Engineer: What is the target?

Analyst: A BFD-like [2Fe-2S]-binding domain-containing protein from Bacillota, or possibly one domain of it. Its site combines a short strand, cysteine-containing loops and charged helices.

Engineer: The target sequence is: MNDNNNLNQQVIDKMTKVCICRAISRAKIKEAIKNGAHTVEAVAEKTGATKGSCKGCRCRDKIEELIEDNQ

The starting antibody Fv is: VH: EVQLLESGGGVVQPGGSLRLSCAASGFTFSSSAMNWVRQAPGRGLEWVSAINRRESYIYYADSVKGRFTISRDNSKNTLYLQMNSLRAEDTAVYYCAKESQVETPEFDYSLIDYWGQGTLVTVSS VL: DIVMTQSPLSLPVTPGEPASISCRSSQSLSEGDFPALLDWYLQKPGQSPQLLIYLVSFRASGVPDRFSGSGSGTDFTLKISRVEAEDVGVYYCMQRFAVPDTFGQGTRLEIK

Here is the predicted structure of the unmutated complex.
């Protein structure tokens, strides 16, 4: 797609919290995946996602989806 | 239309076991996290357990840990709760509840939005 | 566990008048400036609970706009601008910030 759609998605990713109880953005999760995190546990180590009081109950499925979609 | 139909409740003596089932229809069951919530007669709501779609995250209230086991069979669109070592304080209506995802530019949030009719479990001598 | 405290526990209201239900948490339900993870449910007589409000102030699908939610930190309020007979039931706040999810004790709304 064109550069405007990619830029808009990058801004949205920085705003969108996937792990709300830890305030971890989708952008942080995608960056961890890009840098080699290929499991939820590896993403958690790099970002702090799932480590809040909810223990990943709210966000694990979305993180798994992001790993699948972003290799 | 979303339907959740609980079954398996009944009367059982302390120390006994029951297995609750929740038949799901009207949505993609395999894409939803699921919960059990209970309500003692004349009392408020108490969350019991949750399981995500892939069974990779399973959670229990402290009051039931080690005695209850949540599970799901995505091929049968069914959620289960195995309840062992039942006590009088486990007497309640047990609700099956599904989560839905709400996505906005600010957040992805998973909320409990549909509840079944409940099934009554009575633990008494 | 996060303790959720509702007041009042019993709320008799004349039809057409406003109602206000308070919910207070034993700790903050939010991180930074994001919405608190606080939802509201109504259990009508003989029925299962139904979602009314999520994330403090967002109305669930089909919920009339006479219902509104507000609050932040540890203090939250559900308001009904003009109570109707169909609003009778028990109202619960629930937090999803920490496991286990916890509910307030409930507020029974009744018509005088």
């Amino acid at each position: 797609m064109n550069d405007n759609n990619n830029l808009n998605q990058q801004v949205i990713d920085k705003m969108t919290k996937v792990c709300i109880c830890r305030a971890i953005s989708r952008a942080k999760i995608k960056e961890a995946i890009k840098n080699g995190a290929h499991t939820v546990e590896a993403v958690a180590e790099k970002t702090g996602a799932t480590k809040g009081s909810c223990k990943g109950c709210r966000c694990r499925d979305k993180i798994e989806e992001l790993i699948e979609d972003n290799q | 239309e979303v339907q959740l139909l609980e079954s398996g409740g009944g009367v059982v003596q302390p120390g006994g076991s029951l297995r609750l089932s929740c038949a799901a229809s009207g949505f993609t069951f395999s894409s939803s996290a699921m919960n059990w919530v209970r309500q003692a007669p004349g009392r408020g709501l108490e969350w019991v357990s949750a399981i995500n779609r892939r069974e990779s995250y399973i959670y229990y209230a402290d009051s039931v840990k080690g005695r209850f086991t949540i599970s799901r069979d995505n091929s049968k669109n069914t959620l289960y709760l195995q309840m062992n070592s039942l006590r009088a304080e486990d007497t309640a209506v047990y609700y099956c509840a599904k989560e839905s995802q709400v996505e906005t530019p600010e957040f992805d949030y998973s909320l409990i939005d549909y509840w079944g009719q409940g099934t009554l479990v009575t633990v008494s001598s | 566990d996060i303790v959720m405290t509702q007041s009042p526990l019993s709320l008799p209201v004349t039809p057409g008048e406003p109602a206000s239900i308070s919910c207070r948490s034993s700790q903050s339900l939010s991180e930074g400036d994001f919405p608190a993870l606080l939802d509201w449910y109504l259990q009508k007589p003989g029925q299962s609970p139904q979602l009314l409000i999520y994330l403090v102030s967002f109305r669930a699908s089909g919920v009339p706009d006479r219902f509104s939610g507000s609050g932040s930190g540890t203090d939250f309020t559900l308001k009904i601008s003009r109570v109707e007979a169909e609003d009778v039931g028990v109202y619960y706040c629930m937090q999803r910030f920490a496991v286990p999810d916890t509910f307030g004790q409930g507020t029974r709304l009744e018509i005088k």

Analyst: Numbering is sequential along each chain. Antibody residues are marked VH or VL; the rest are the target's. Nothing here is measured: all structures and effects are predicted.

Engineer: What does VL E31I+D101F do?

Analyst: It ranks worse than the start, which remains the running best. VL Glu31 only grazes Cys21 and Arg22, while VL Asp101 forms a salt bridge with Arg58. Phenylalanine cannot supply that charge, but the variant's pose is too uncertain to assign a cause.

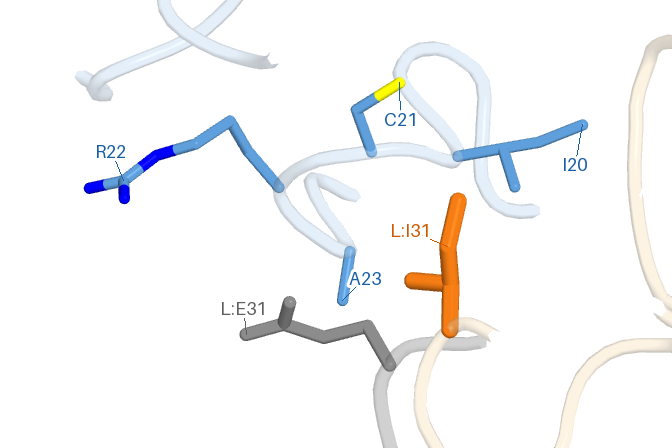
VL E31I near target Cys21 and Arg22, with the old side chain gray, the new one orange and target residues blue. Only one of the repeated predictions is pictured each time, with dashes for its possible hydrogen bonds; the text follows the consensus of the predictions, so the two can differ.

Engineer: And VH D108Y, in CDR-H3?

Analyst: It ranks better and becomes the running best. Tyrosine gives up aspartate's salt bridge to Arg26 but keeps the backbone hydrogen bond with Lys17 and the contact with Lys62. A ring may suit that lysine's hydrocarbon stem, though contacts also shift elsewhere.

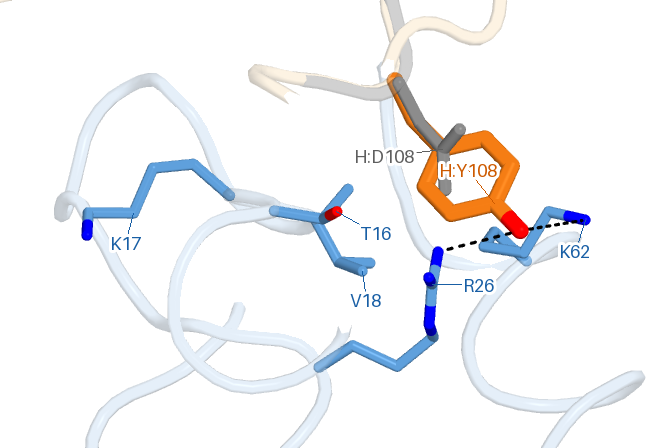
VH D108Y with target Lys17, Arg26 and Lys62.

Engineer: What about VH Y108I + VL R96Y?

Analyst: The modelled interaction gets weaker, so neither stays. VH Ile108 keeps tyrosine's contacts and adds Thr16. VL Tyr96 holds Arg58 as arginine does, without the like charge. These contacts don't explain the decline.

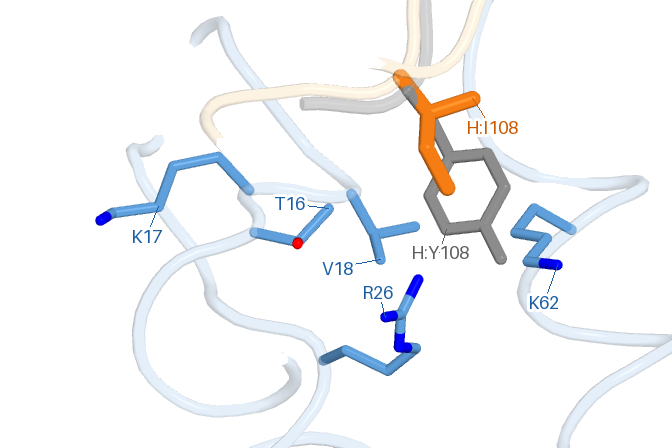
VH Y108I with target Thr16, Lys17 and Lys62.

Engineer: How does VH E106Q + VL F34L fare?

Analyst: It is predicted to be advantageous, and both mutations join the running best. VH Gln106 sheds a charge and keeps its backbone bond to Lys17. In CDR-L1, leucine touches Ala23 as well as phenylalanine's partners, Lys17 and Ile20. It may fit more snugly, but either mutation could be responsible.

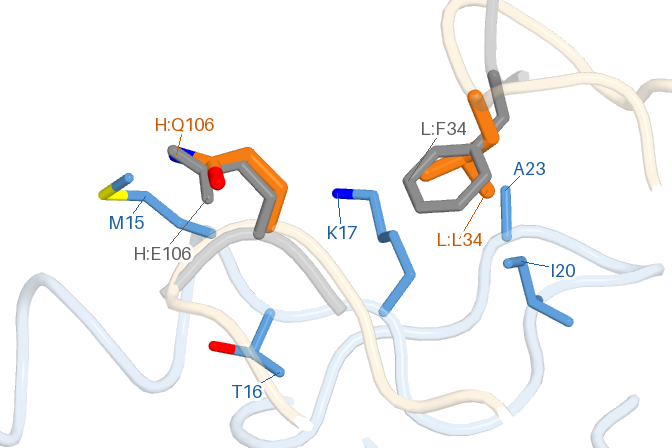
VL F34L and VH E106Q with target Lys17, Ile20 and Ala23.

Engineer: What about VL V99L, in CDR-L3?

Analyst: It is predicted to be tolerated, leaving the running best unchanged. Like valine, leucine bonds to Ser53 through its backbone and rests against Cys54 and Cys57. Reaching Lys55 too brings no evident benefit.

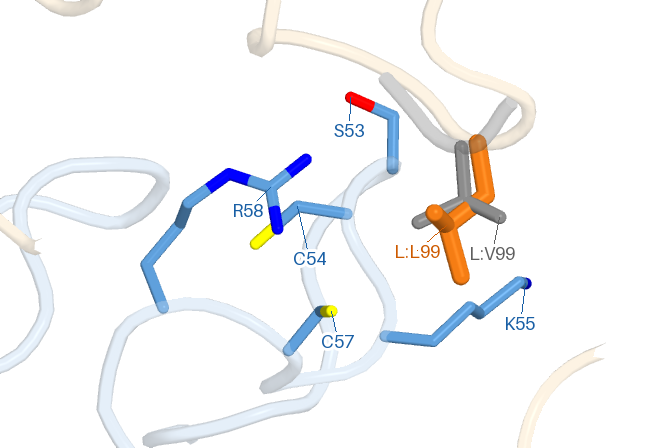
VL V99L with target Ser53, Cys54, Lys55 and Cys57.

Engineer: And VL E31K+F97W?

Analyst: It ranks about level and isn't adopted. The charge reversal at VL position 31 trades Cys21 for Ala23, still touching Arg22. VL Trp97 preserves the backbone bonds to Ser53 and Cys54, adding contact with Cys21 and another Ser53 hydrogen bond. There seems to be room for a larger ring.

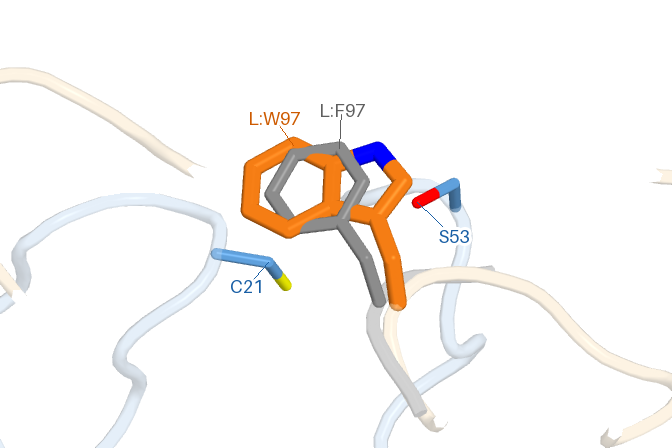
VL F97W with target Cys21 and Ser53.

Engineer: What happens with VL F97V+V99E?

Analyst: It ranks worse and is dropped. VL Val97 keeps its backbone bonds, but VL Glu99 loses Ser53 and Cys54, retaining only Cys57. A carboxylate may suit this cysteine loop poorly, or the missing ring may matter.

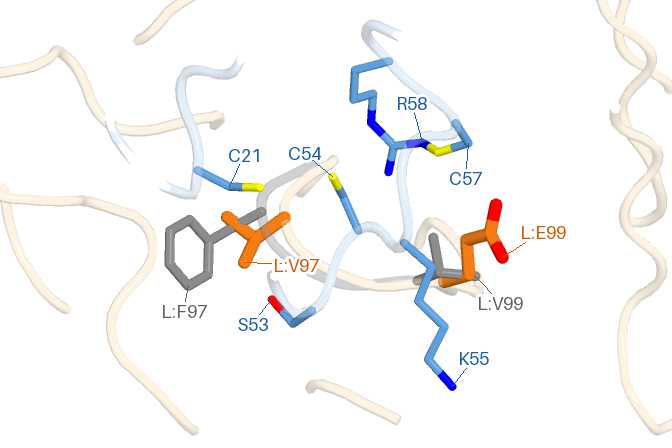
VL V99E and F97V with target Ser53, Cys54 and Cys57.

Engineer: And VL L34Y?

Analyst: The modelled interaction gets much weaker, so leucine stays. Tyrosine gains a hydrogen bond to Lys17 but loses contact with Ile20. Its bulky, polar-tipped ring probably fits this spot badly.

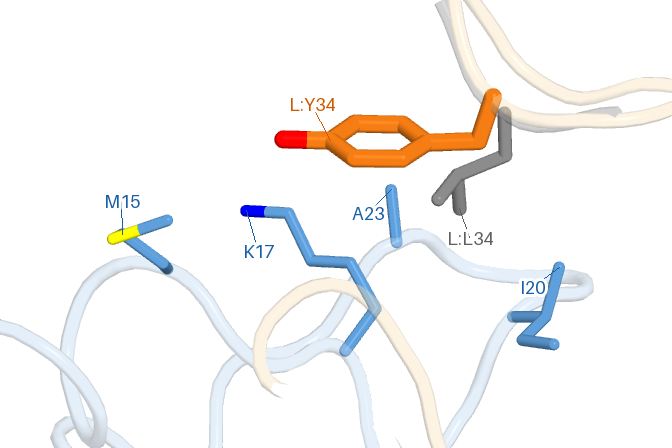
VL L34Y with target Lys17, Ile20 and Ala23.

Engineer: What about VH Y59A+P105R?

Analyst: The ranking holds steady, as does the running best. In CDR-H2, alanine forfeits tyrosine's contacts with Lys55 and Cys57, but VH Tyr57 leaves Arg60 to cover both, perhaps compensating. VH Arg105 keeps proline's hydrogen bonds to Thr16 and also reaches Ile12.

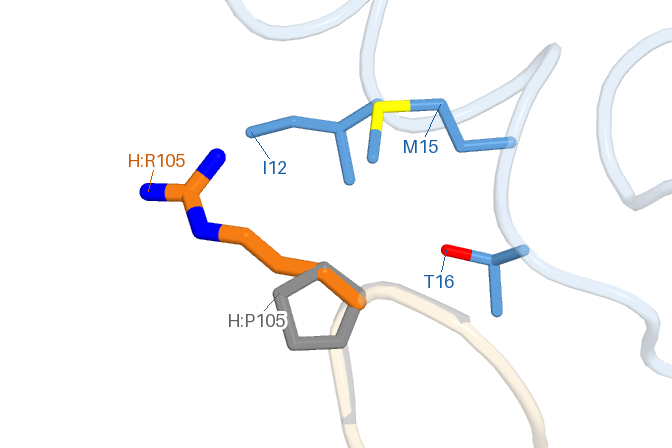
VH P105R with target Ile12 and Thr16.

Engineer: How about VH Y108H + VL L37S?

Analyst: It is predicted to be damaging and is set aside. Histidine retains tyrosine's contacts with Lys17, Val18 and Lys62, whereas serine hardly reaches Ile20, which leucine covers. Lost hydrophobic packing is plausible, though histidine's smaller ring could contribute.

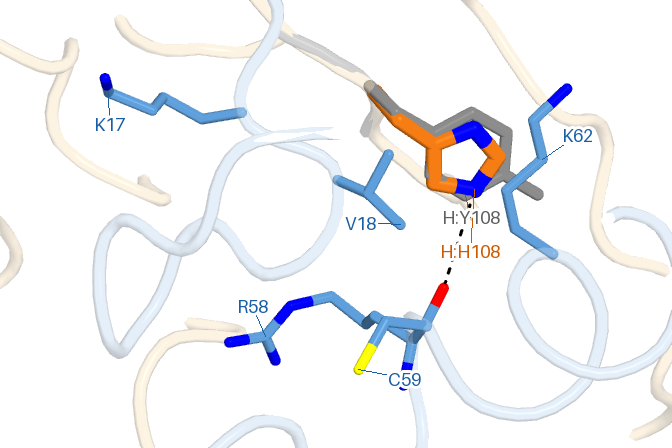
VH Y108H with target Lys17, Val18 and Lys62.

Engineer: And VH Y108R alone?

Analyst: It ranks far worse, so tyrosine remains. Arginine loses Val18 and puts positive charge beside Lys62, whose salt bridge with VH Glu103 disappears. Repulsion is a likely contributor.

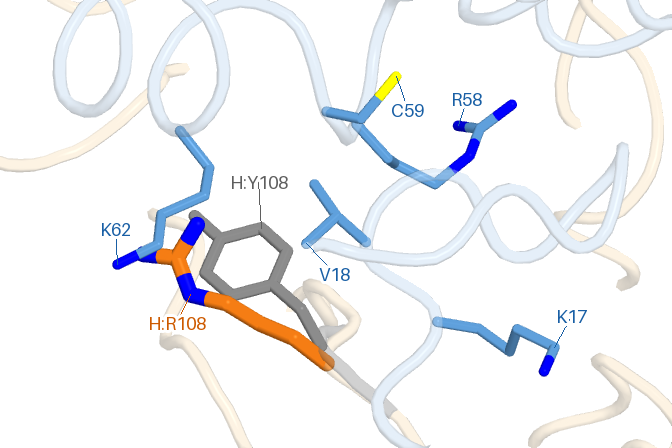
VH Y108R with target Val18 and Lys62.

Engineer: What does VH F107R + VL L37Y do?

Analyst: It is predicted to be severely damaging, and neither is kept. Both positions still touch Ile20, tyrosine also meets Arg58, and CDR-H2 loses some contacts with Asp61 and Arg60. Charge or extra bulk beside hydrophobic Ile20 may be the trouble.

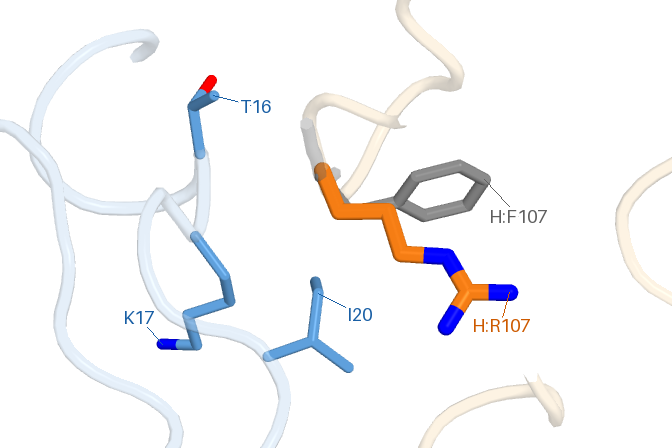
VH F107R with target Lys17 and Ile20.

Engineer: And VH N52W + VL L37R?

Analyst: This ranks far worse and is discarded. Tryptophan lies against Cys57 and Asp61 but lacks asparagine's hydrogen bond to Asp61, and VH Ser56 loses its bonds to Arg60 and Glu64. VL Arg37 adds a bond to Ile20's backbone, but brings charge to a nonpolar contact. Either mutation could be costly.

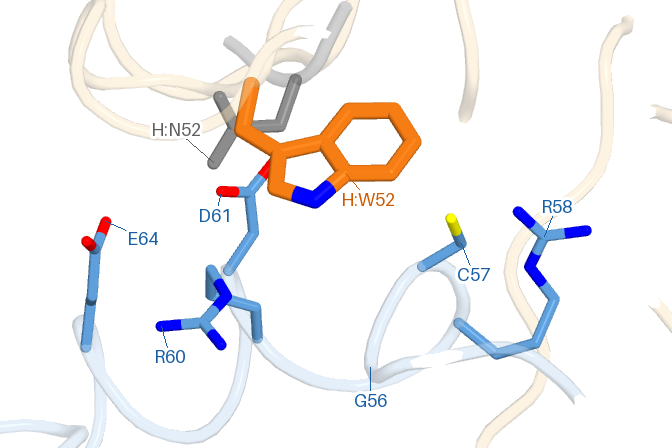
VH N52W with target Cys57, Arg60, Asp61 and Glu64.

Engineer: What about VH Y57T + VL F97V?

Analyst: The modelled interaction weakens, and the running best stands. Threonine touches Arg60 without tyrosine's hydrogen bond. VL Val97 now only brushes Cys21, Ser53 and Cys54, and VL Val99 loses its Ser53 bond. The ring may help seat CDR-L3, though valine is never tried alone here.

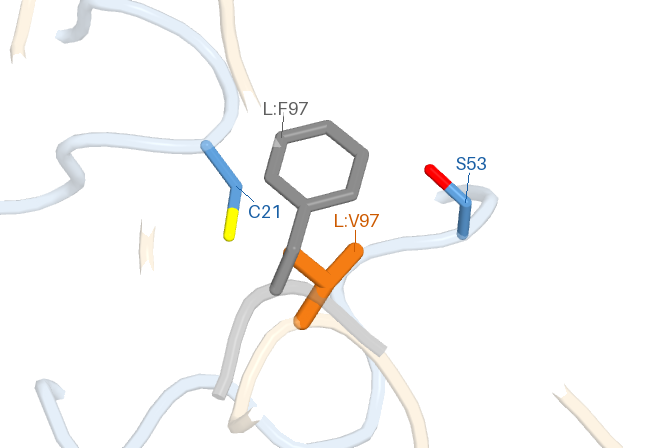
VL F97V with target Cys21 and Ser53.

Engineer: And VH E103K?

Analyst: It ranks far worse, so glutamate stays. Glutamate bridges both Arg26 and Lys62; lysine finds no stable partner, and VH Pro105 loses a backbone bond to Thr16. This positive patch apparently repels it.

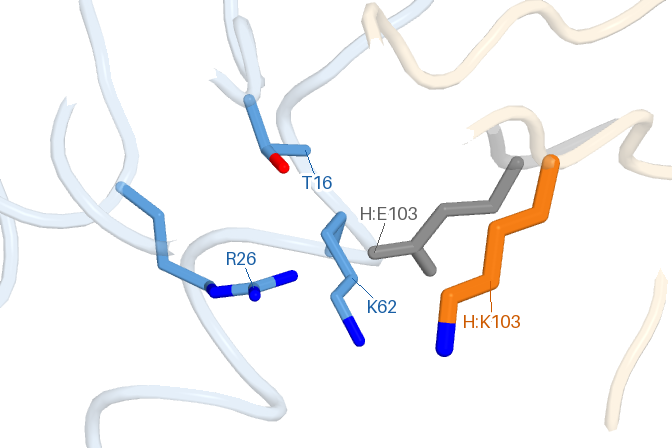
VH E103K with target Thr16, Arg26 and Lys62.

Engineer: How does VH E103D + VL F97E compare?

Analyst: The modelled interaction becomes far weaker, and both are dropped. Aspartate keeps both salt bridges, while VL Glu97 keeps the backbone bonds and adds a hydrogen bond to Ser53. VL Glu31 slips off Arg22. Replacing a ring with a charge may hurt, but the contacts hardly explain so large a fall.

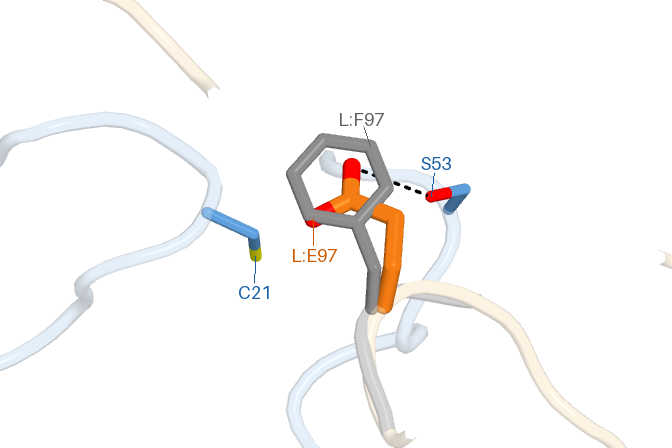
VL F97E with target Cys21 and Ser53.

Engineer: And VH A33Q + VL L34A?

Analyst: It ranks better and becomes the running best. In CDR-H1, alanine scarcely reaches Asp61, whereas glutamine hydrogen-bonds to Cys57's backbone. VL Ala34 keeps Ile20 and Ala23 but releases Lys17, perhaps making room for the new salt bridge between that lysine and VL Asp33. VL Glu31 also pairs with Arg22, while VH Ser56 loses its hydrogen bonds. Neither mutation can take sole credit.

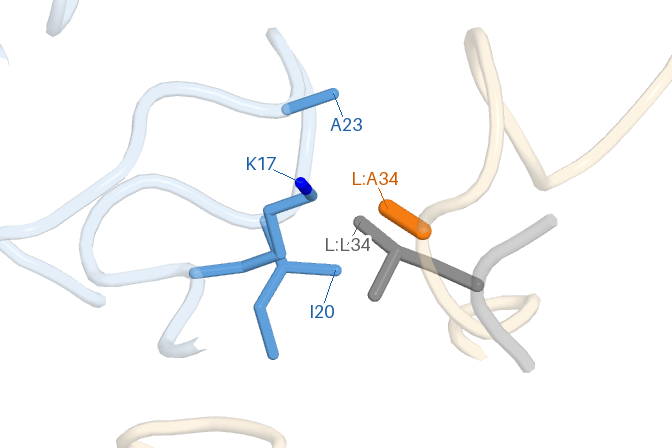
VL L34A with target Lys17, Ile20 and Ala23.

Engineer: Which design is best overall?

Analyst: That one, carrying VH A33Q+E106Q+D108Y and VL F34A. It ranks far better than the start, with a confidently predicted interface: VH: EVQLLESGGGVVQPGGSLRLSCAASGFTFSSSQMNWVRQAPGRGLEWVSAINRRESYIYYADSVKGRFTISRDNSKNTLYLQMNSLRAEDTAVYYCAKESQVETPQFYYSLIDYWGQGTLVTVSS VL: DIVMTQSPLSLPVTPGEPASISCRSSQSLSEGDAPALLDWYLQKPGQSPQLLIYLVSFRASGVPDRFSGSGSGTDFTLKISRVEAEDVGVYYCMQRFAVPDTFGQGTRLEIK

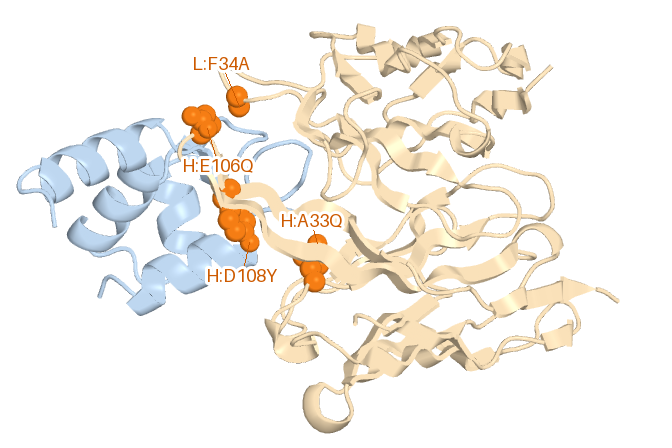
The final complex, with the target pale blue, the binder pale orange and side chains differing from the start as orange spheres.

Engineer: So what does this target want?

Analyst: The predictions favor a CDR-H3 whose backbone pairs with Thr16 and Lys17, with tyrosine at VH 108 against Val18 and Lys62, and an acid at VH 103 bridging Arg26 and Lys62. Positive charge at either position ranks far worse.

Around Ile20, they favor nonpolar side chains: VH Phe107, VL Leu37, and something small at VL 34 rather than tyrosine. Along the loop from Ser53 to Arg58, they favor an aromatic at VL 97, valine or leucine at VL 99, and VL Asp101 facing Arg58. The best design also has VH Gln33 bonding to Cys57's backbone, and VH Asn52, Arg53 and Arg54 engaging the acidic helix at Asp61, Glu64 and Glu68.

They disfavor charged or polar replacements around Ile20 and acids at VL 97 or 99, although that evidence comes largely from paired mutations.